# Nanobody variants at a helical surface of an oxidoreductase-like protein

The surface covered by the binder consisted of two helical stretches and nearby loop residues on an oxidoreductase-like domain-containing protein from Gammaproteobacteria. It presented a mixture of acidic, basic and nonpolar side chains.

Target sequence: MSIKPDRITAMQQIIDAVKAEFPLYQQDTFTCGPDNSCVGCPKKLMDLVDTELQYWQHQLDRGIAPGFDDLNQFGKMCKNVRRALVRNNRITA

The binder was a 115-residue nanobody (VHH), which initially had no reliably predicted position on the target.

Starting sequence: QLQLVESGGGLVQAGGSMRLSCAASRNILYFVMGWHRQAPGKQRELVAKIHRGDDDYADSVKGRFTISRDNTKNTVYLQMNSLKVEDTAVYYCAAKASYFGIRYWGQGTQVTVSS

All structures and shifts in binding described here were predicted computationally, not observed in experiments. Each step was made on, and compared with, the best variant up to that point, termed the working design. Numbering is sequential along each chain and follows no antibody convention.

## CDR3 and the surroundings of target Glu21

Variant A97G behaved in the predictions as an improved binder and became the working design. The complex now had a defined pose, in which Gly97 of the binder's CDR3 loop only grazed target Glu21. So faint a contact explained little, although removing the methyl group may have let the loop settle differently.

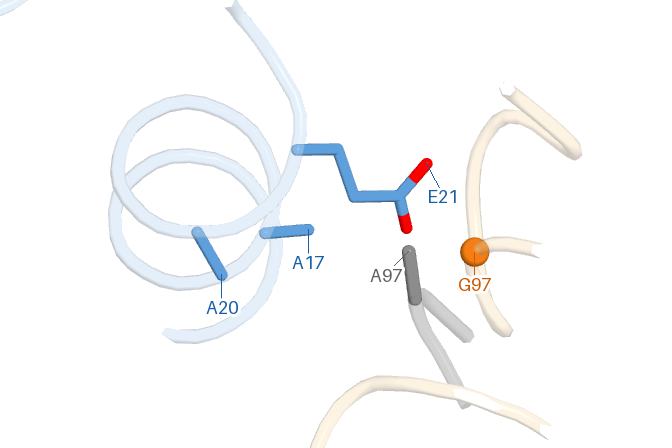
A97G is shown with the old side chain in gray, the new one in orange, and target Ala17, Ala20 and Glu21 in blue. In every panel, a dashed line is a polar contact in that particular model; only those that persist from model to model count as bonds in the text.

Y99I/I102E was likely, relative to the working design, to be highly detrimental to binding. Binder Tyr99 had rested on target Ala17 and made a backbone hydrogen bond to Glu21, while binder Ile102 had lain against target Glu21, Phe22, Arg82 and Ile91. The variant could not be placed reliably. A new carboxylate near Glu21 may have been repelled, but the two changes were not separated.

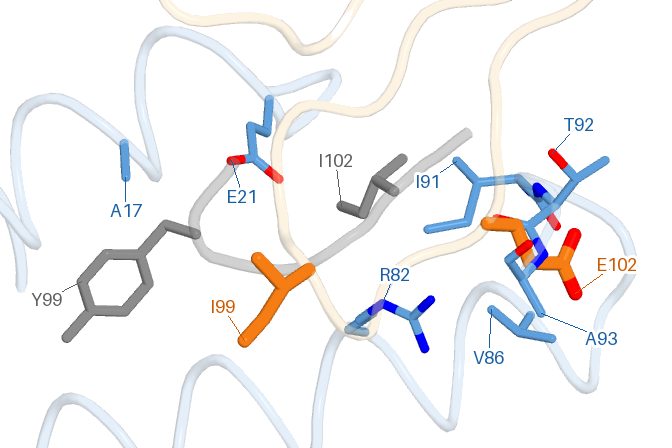
Y99I/I102E is overlaid on the earlier pose beside target Ala17, Glu21, Arg82 and Ile91.

I102S was a large predicted loss for binding. No dependable pose remained, suggesting that in this Gly97 loop a small polar serine could not replace the packing of isoleucine around target Phe22 and Ile91.

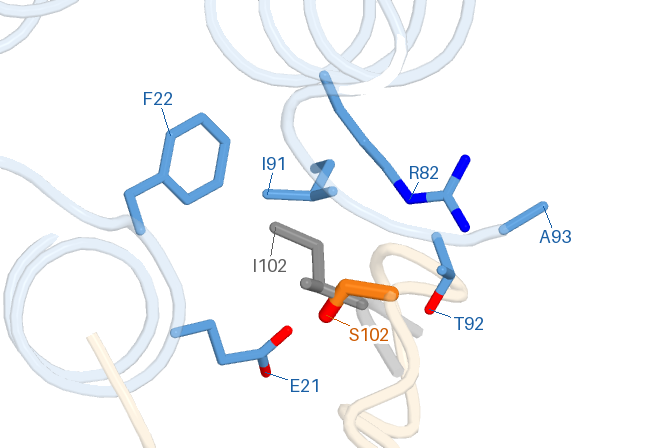
I102S is overlaid on the earlier pose near target Glu21, Phe22, Arg82 and Ile91.

When S98R/I102R was applied, computed binding fell steeply. Binder Ser98 had hydrogen-bonded through the backbone to target Glu21, and neither this bond nor the Ile102 packing had a clear counterpart in the poorly defined complex. Two long cationic side chains may have been hard to accommodate near target Arg82, though neither could be blamed alone.

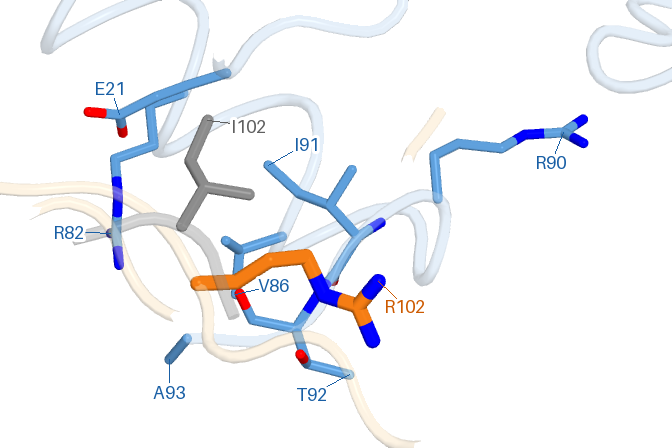
I102R is superimposed on the earlier pose with target Glu21, Arg82, Arg90 and Ile91.

Variant G97A/I102S was modelled as an improved binder and was carried forward. The pose shifted: the restored Ala97 packed against target Ala17 and Glu21, and Ser102 exchanged the isoleucine's packing for a hydrogen bond to Glu21. Binder Tyr30 gained contact with target Lys19, and binder Arg52 with target Gln12, while binder Arg26 moved its hydrogen bond from the backbone of target Lys19 to that of Ala20. The Ser98 backbone bond was lost, as was contact between binder Gln1 and target Gln26.

Separately, each change had been unfavorable, since Ala97 had ranked below glycine alongside Ile102, and Ser102 had fared badly alongside Gly97. The two positions therefore appeared coupled, probably through the shift in pose.

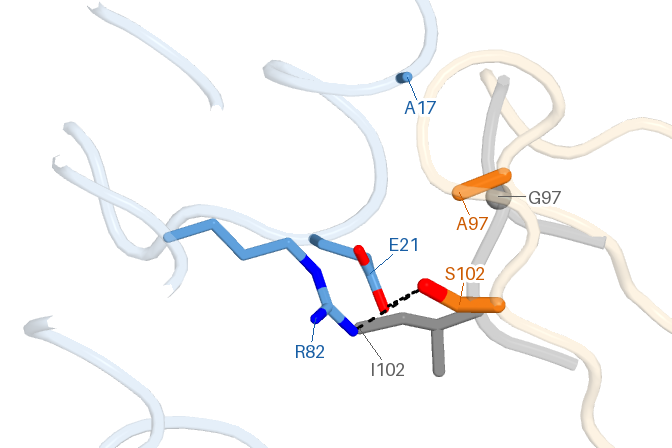
G97A/I102S is shown near target Ala17, Glu21 and Arg82, with the old binder laid onto the new pose.

## The two helices and the loops facing them

H51N/F100Q was expected to be strongly detrimental to binding. His51, in the binder's CDR2, had hydrogen-bonded to target Asp16, and binder Phe100 had sat among target Ala17, Val18, Phe22, Cys78, Lys79 and Arg82. The variant had no convincing placement. A polar amide seemed ill suited to that largely nonpolar pocket, although H51N may also have contributed.

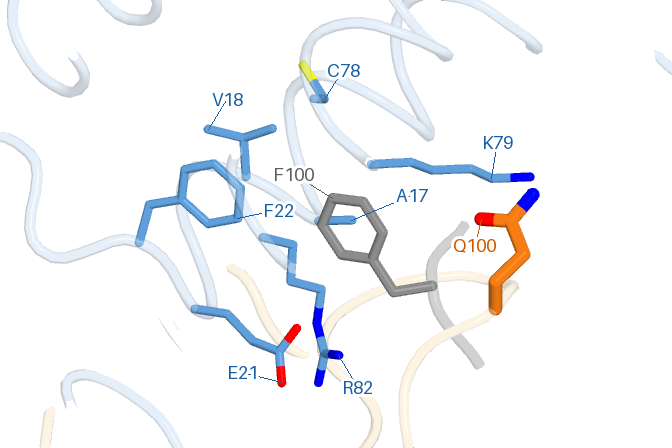
F100Q is overlaid on the earlier pose among target Val18, Phe22, Cys78 and Arg82.

Y99Q was a severe loss for modelled binding. In the shifted pose, binder Tyr99 had spanned the helices, touching target Ile14, Gly75 and Lys79, whereas glutamine left the complex unresolved. Its flexible polar side chain was presumably a poor substitute for a flat ring.

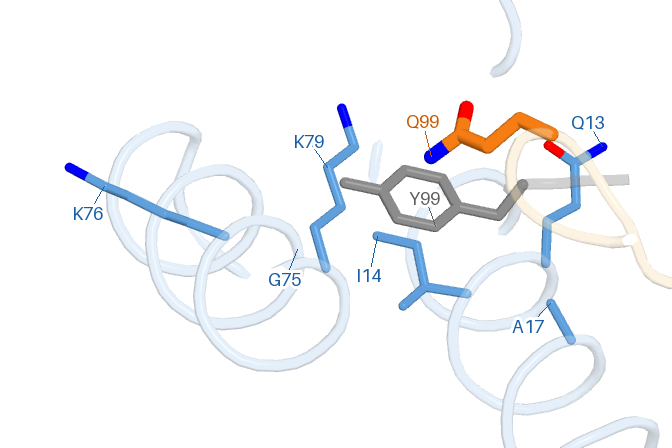
Y99Q is shown beside target Ile14, Gly75 and Lys79.

With F100I applied, predicted binding dropped sharply. Isoleucine preserved the nonpolar character of binder Phe100, yet no reliable pose survived. The pocket around target Val18, Phe22 and Cys78 apparently called for the reach and shape of the ring as well as its hydrophobicity.

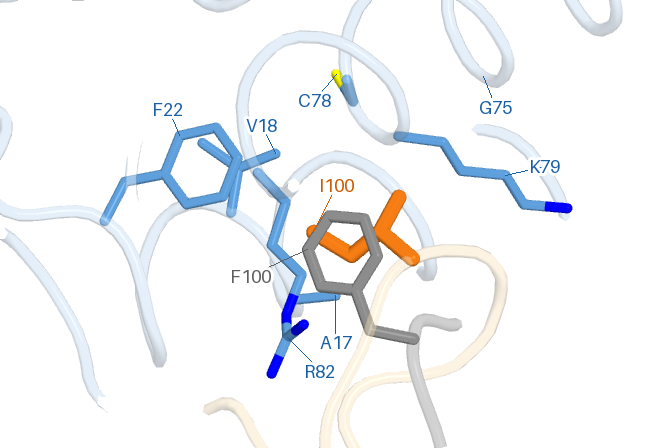
F100I is shown among target Val18, Phe22, Cys78 and Lys79.

Variant Y30I behaved computationally as a badly compromised binder. Tyr30, in the binder's CDR1, had lain along target Asp16, Lys19 and Ala20, and its replacement left the pose uncertain. A shorter, branched side chain probably could not cover the same turn of helix.

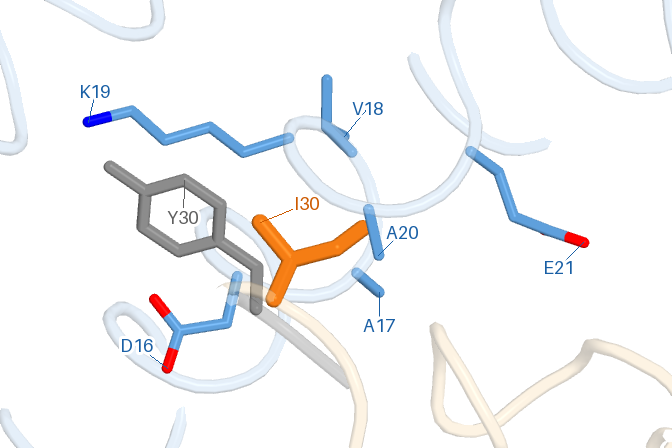
Y30I is superimposed on the earlier pose next to target Asp16, Lys19 and Ala20.

## The CDR3 flanks and neighboring CDR1

K96E was likely to be beneficial for binding, and it entered the working design. Neither lysine nor glutamate at this binder position made a persistent contact with the target, so the contacts did not explain the gain. An indirect effect on charge or loop conformation was possible.

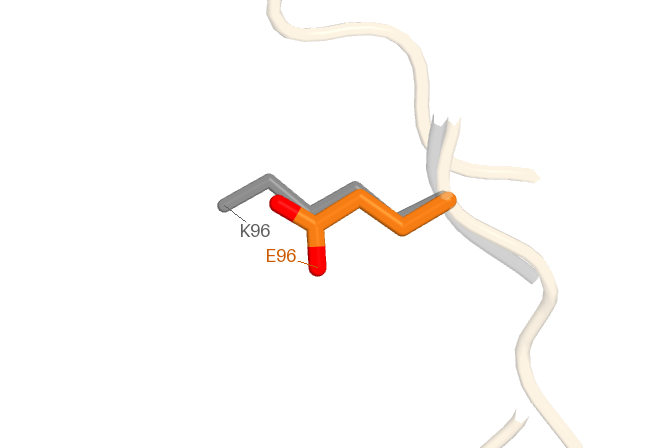
K96E is shown with no target residue close enough to be drawn.

S102Y was a large computed loss for binding. In the working design, binder Ser102 had hydrogen-bonded to target Glu21 and Arg82, but with tyrosine the nanobody found no clear position. Tyrosine carries its hydroxyl on a bulky ring, which probably did not fit where serine had.

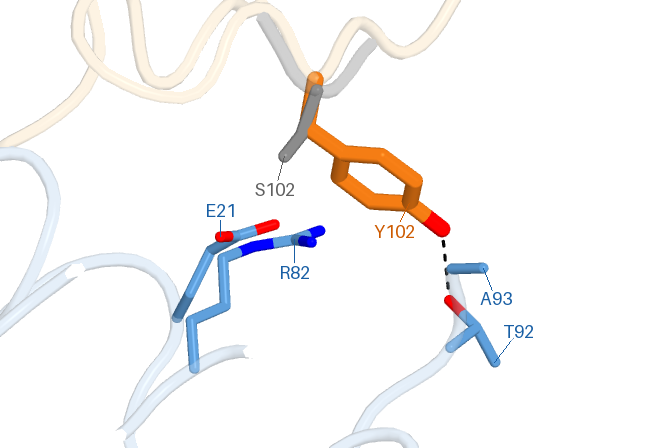
S102Y is shown with target Glu21, Arg82, Thr92 and Ala93.

When F31I/A97H was introduced, expected binding went down markedly. Binder Phe31 had contacted target Ala20 and Glu21, and binder Ala97 had fitted against target Ala17 and Glu21. No trustworthy pose replaced this arrangement. Histidine may have crowded the helix, but its effect could not be distinguished from the loss of the Phe31 ring.

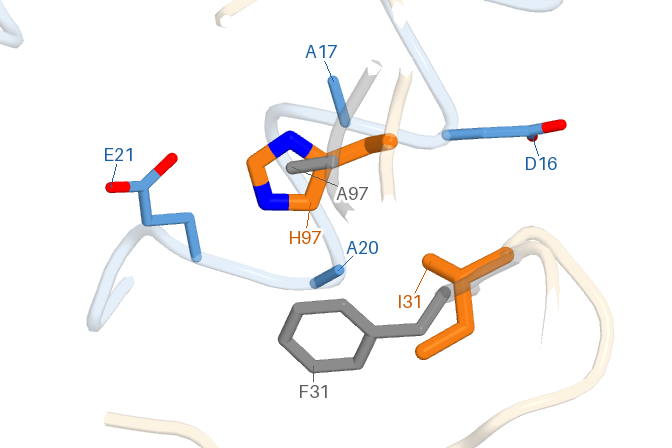
F31I/A97H is shown facing target Asp16, Ala17, Ala20 and Glu21.

Variant F31P was predicted to be a severely compromised binder. The contact of binder Phe31 with target Ala20 and Glu21 gave way to an ill-defined complex. Proline both removes the aromatic surface and constrains the backbone, and either could have been responsible.

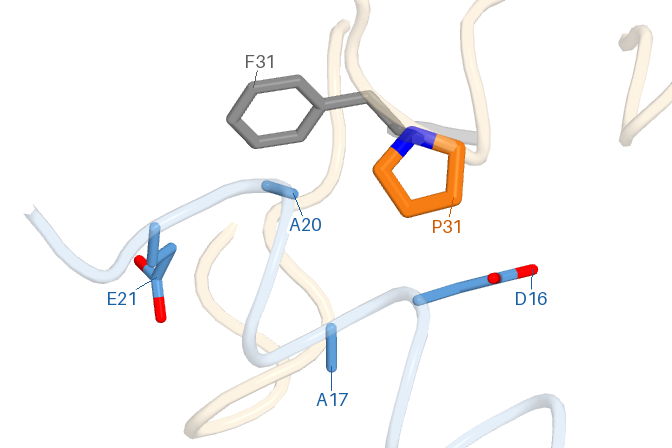
F31P is overlaid on the earlier pose near target Ala20 and Glu21.

## The groove between the helices and its Asp16 edge

Y99G was likely to be detrimental to binding. The packing of binder Tyr99 against target Ile14, Gly75 and Lys79 dwindled to glancing contacts with Gln13, Ile14, Ala17 and Lys79. The penalty was milder than for glutamine, perhaps because glycine removed the ring without putting a polar side chain in its place.

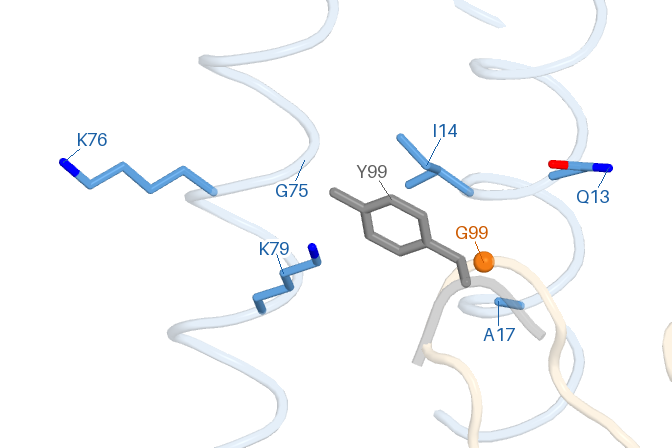
Y99G is shown with target Gln13, Ile14, Ala17, Gly75 and Lys79.

A97G/Y99I was a major loss for predicted binding. It removed the binder's methyl group beside target Ala17 and Glu21 and its ring over target Ile14 and Gly75, leaving no credible pose. Because it also recreated the unfavorable pairing of Gly97 with Ser102, the loss could not be assigned to isoleucine alone.

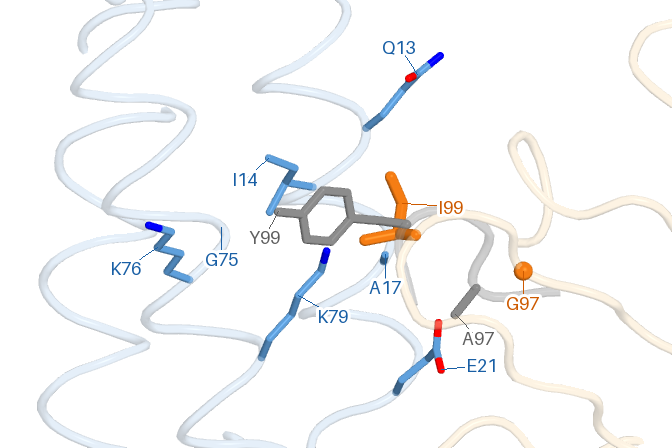
A97G/Y99I is shown near target Ile14, Ala17, Glu21 and Gly75.

When Y99F was applied, modelled binding stayed about flat, and the working design kept tyrosine. Binder Phe99 covered target Ile14, Gly75 and Lys79 just as Tyr99 had, implying that the ring mattered and the hydroxyl added little.

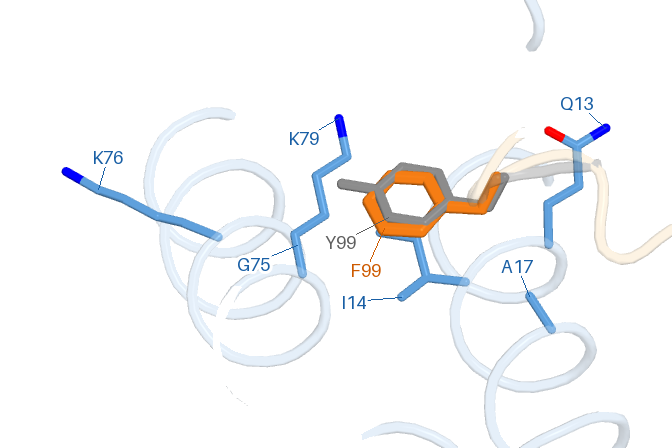
Y99F is shown alongside target Ile14, Gly75 and Lys79.

Variant H51Y behaved in the calculations as an improved binder and was retained. Like the histidine, binder Tyr51 hydrogen-bonded to target Asp16, but it also packed against Gln13 and Asp16. The larger ring plausibly added contact surface while still offering a donor to the carboxylate.

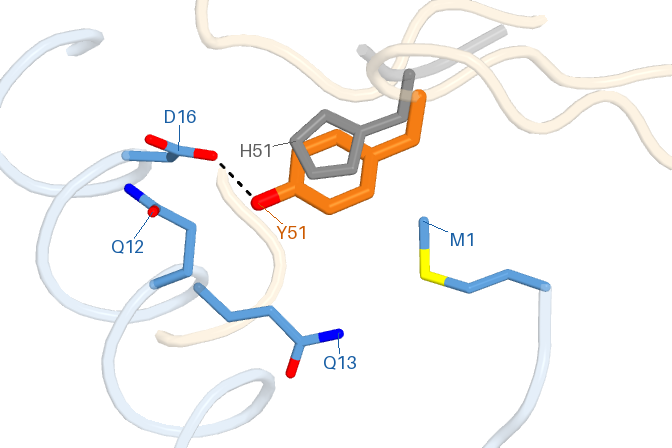
H51Y is shown beside target Gln12, Gln13 and Asp16.

F100R was likely, relative to the working design, to be very damaging to binding. Without Phe100 in the pocket between the helices, the binder could no longer be positioned with confidence. Arginine would have brought a positive charge against target Val18 and Phe22 and close to Lys79 and Arg82, a probable mismatch on both counts.

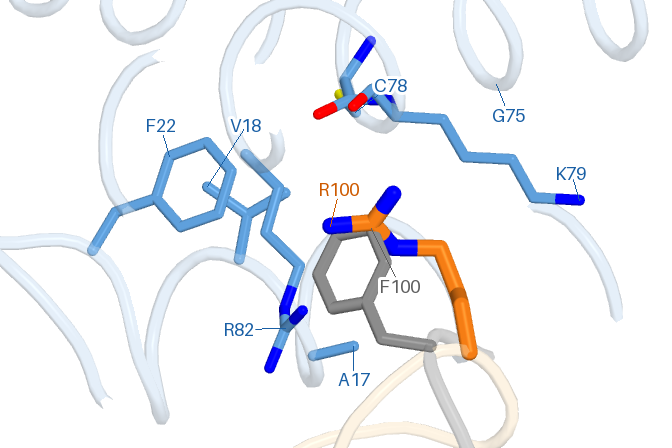
F100R is overlaid on the earlier pose among target Val18, Phe22, Lys79 and Arg82.

## The interface as a whole

The best design of the series carried H51Y/K96E/I102S, with position 97 back at its starting alanine. It was predicted to bind far better than the starting nanobody, through a confidently modelled interface.

Final sequence: QLQLVESGGGLVQAGGSMRLSCAASRNILYFVMGWHRQAPGKQRELVAKIYRGDDDYADSVKGRFTISRDNTKNTVYLQMNSLKVEDTAVYYCAAEASYFGSRYWGQGTQVTVSS

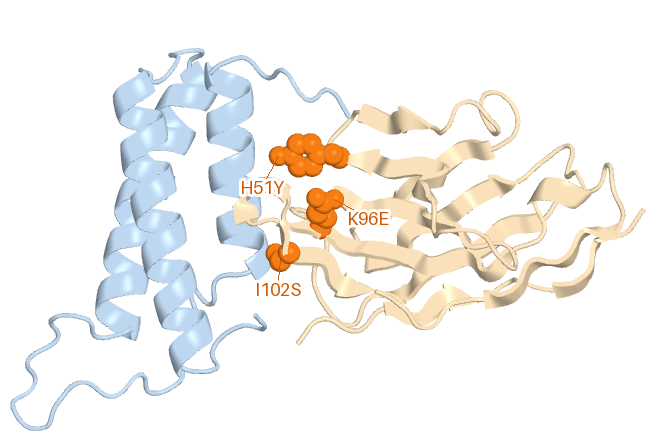
The final complex is shown with the target in pale blue, the binder in pale orange, and side chains that differ from the start as orange spheres.

The predictions favored a binder that laid aromatic rings against the target's helices. These were Phe100 in the pocket around target Val18, Phe22 and Cys78, tyrosine or phenylalanine at position 99 over target Ile14 and Gly75, and Tyr30 and Phe31 near target Ala20.

Polar groups engaged the acidic residues around this core. Target Asp16 took a hydrogen bond from binder Tyr51 and formed a salt bridge with Arg52, while target Glu21 accepted hydrogen bonds from binder Ser102 and Tyr104. Binder Gln1 and Arg26 bonded to target Thr92 and the Ala20 backbone, respectively, although like Arg52 and Tyr104 they were never varied.

Within CDR3, the predictions preferred the small residues Ala97 and Ser102 as a pair, and glutamate over lysine at position 96. They disfavored the nonaromatic replacements tried at binder positions 30, 31, 99 and 100, a bulky ring at 102, and glycine at 97 in combination with Ser102.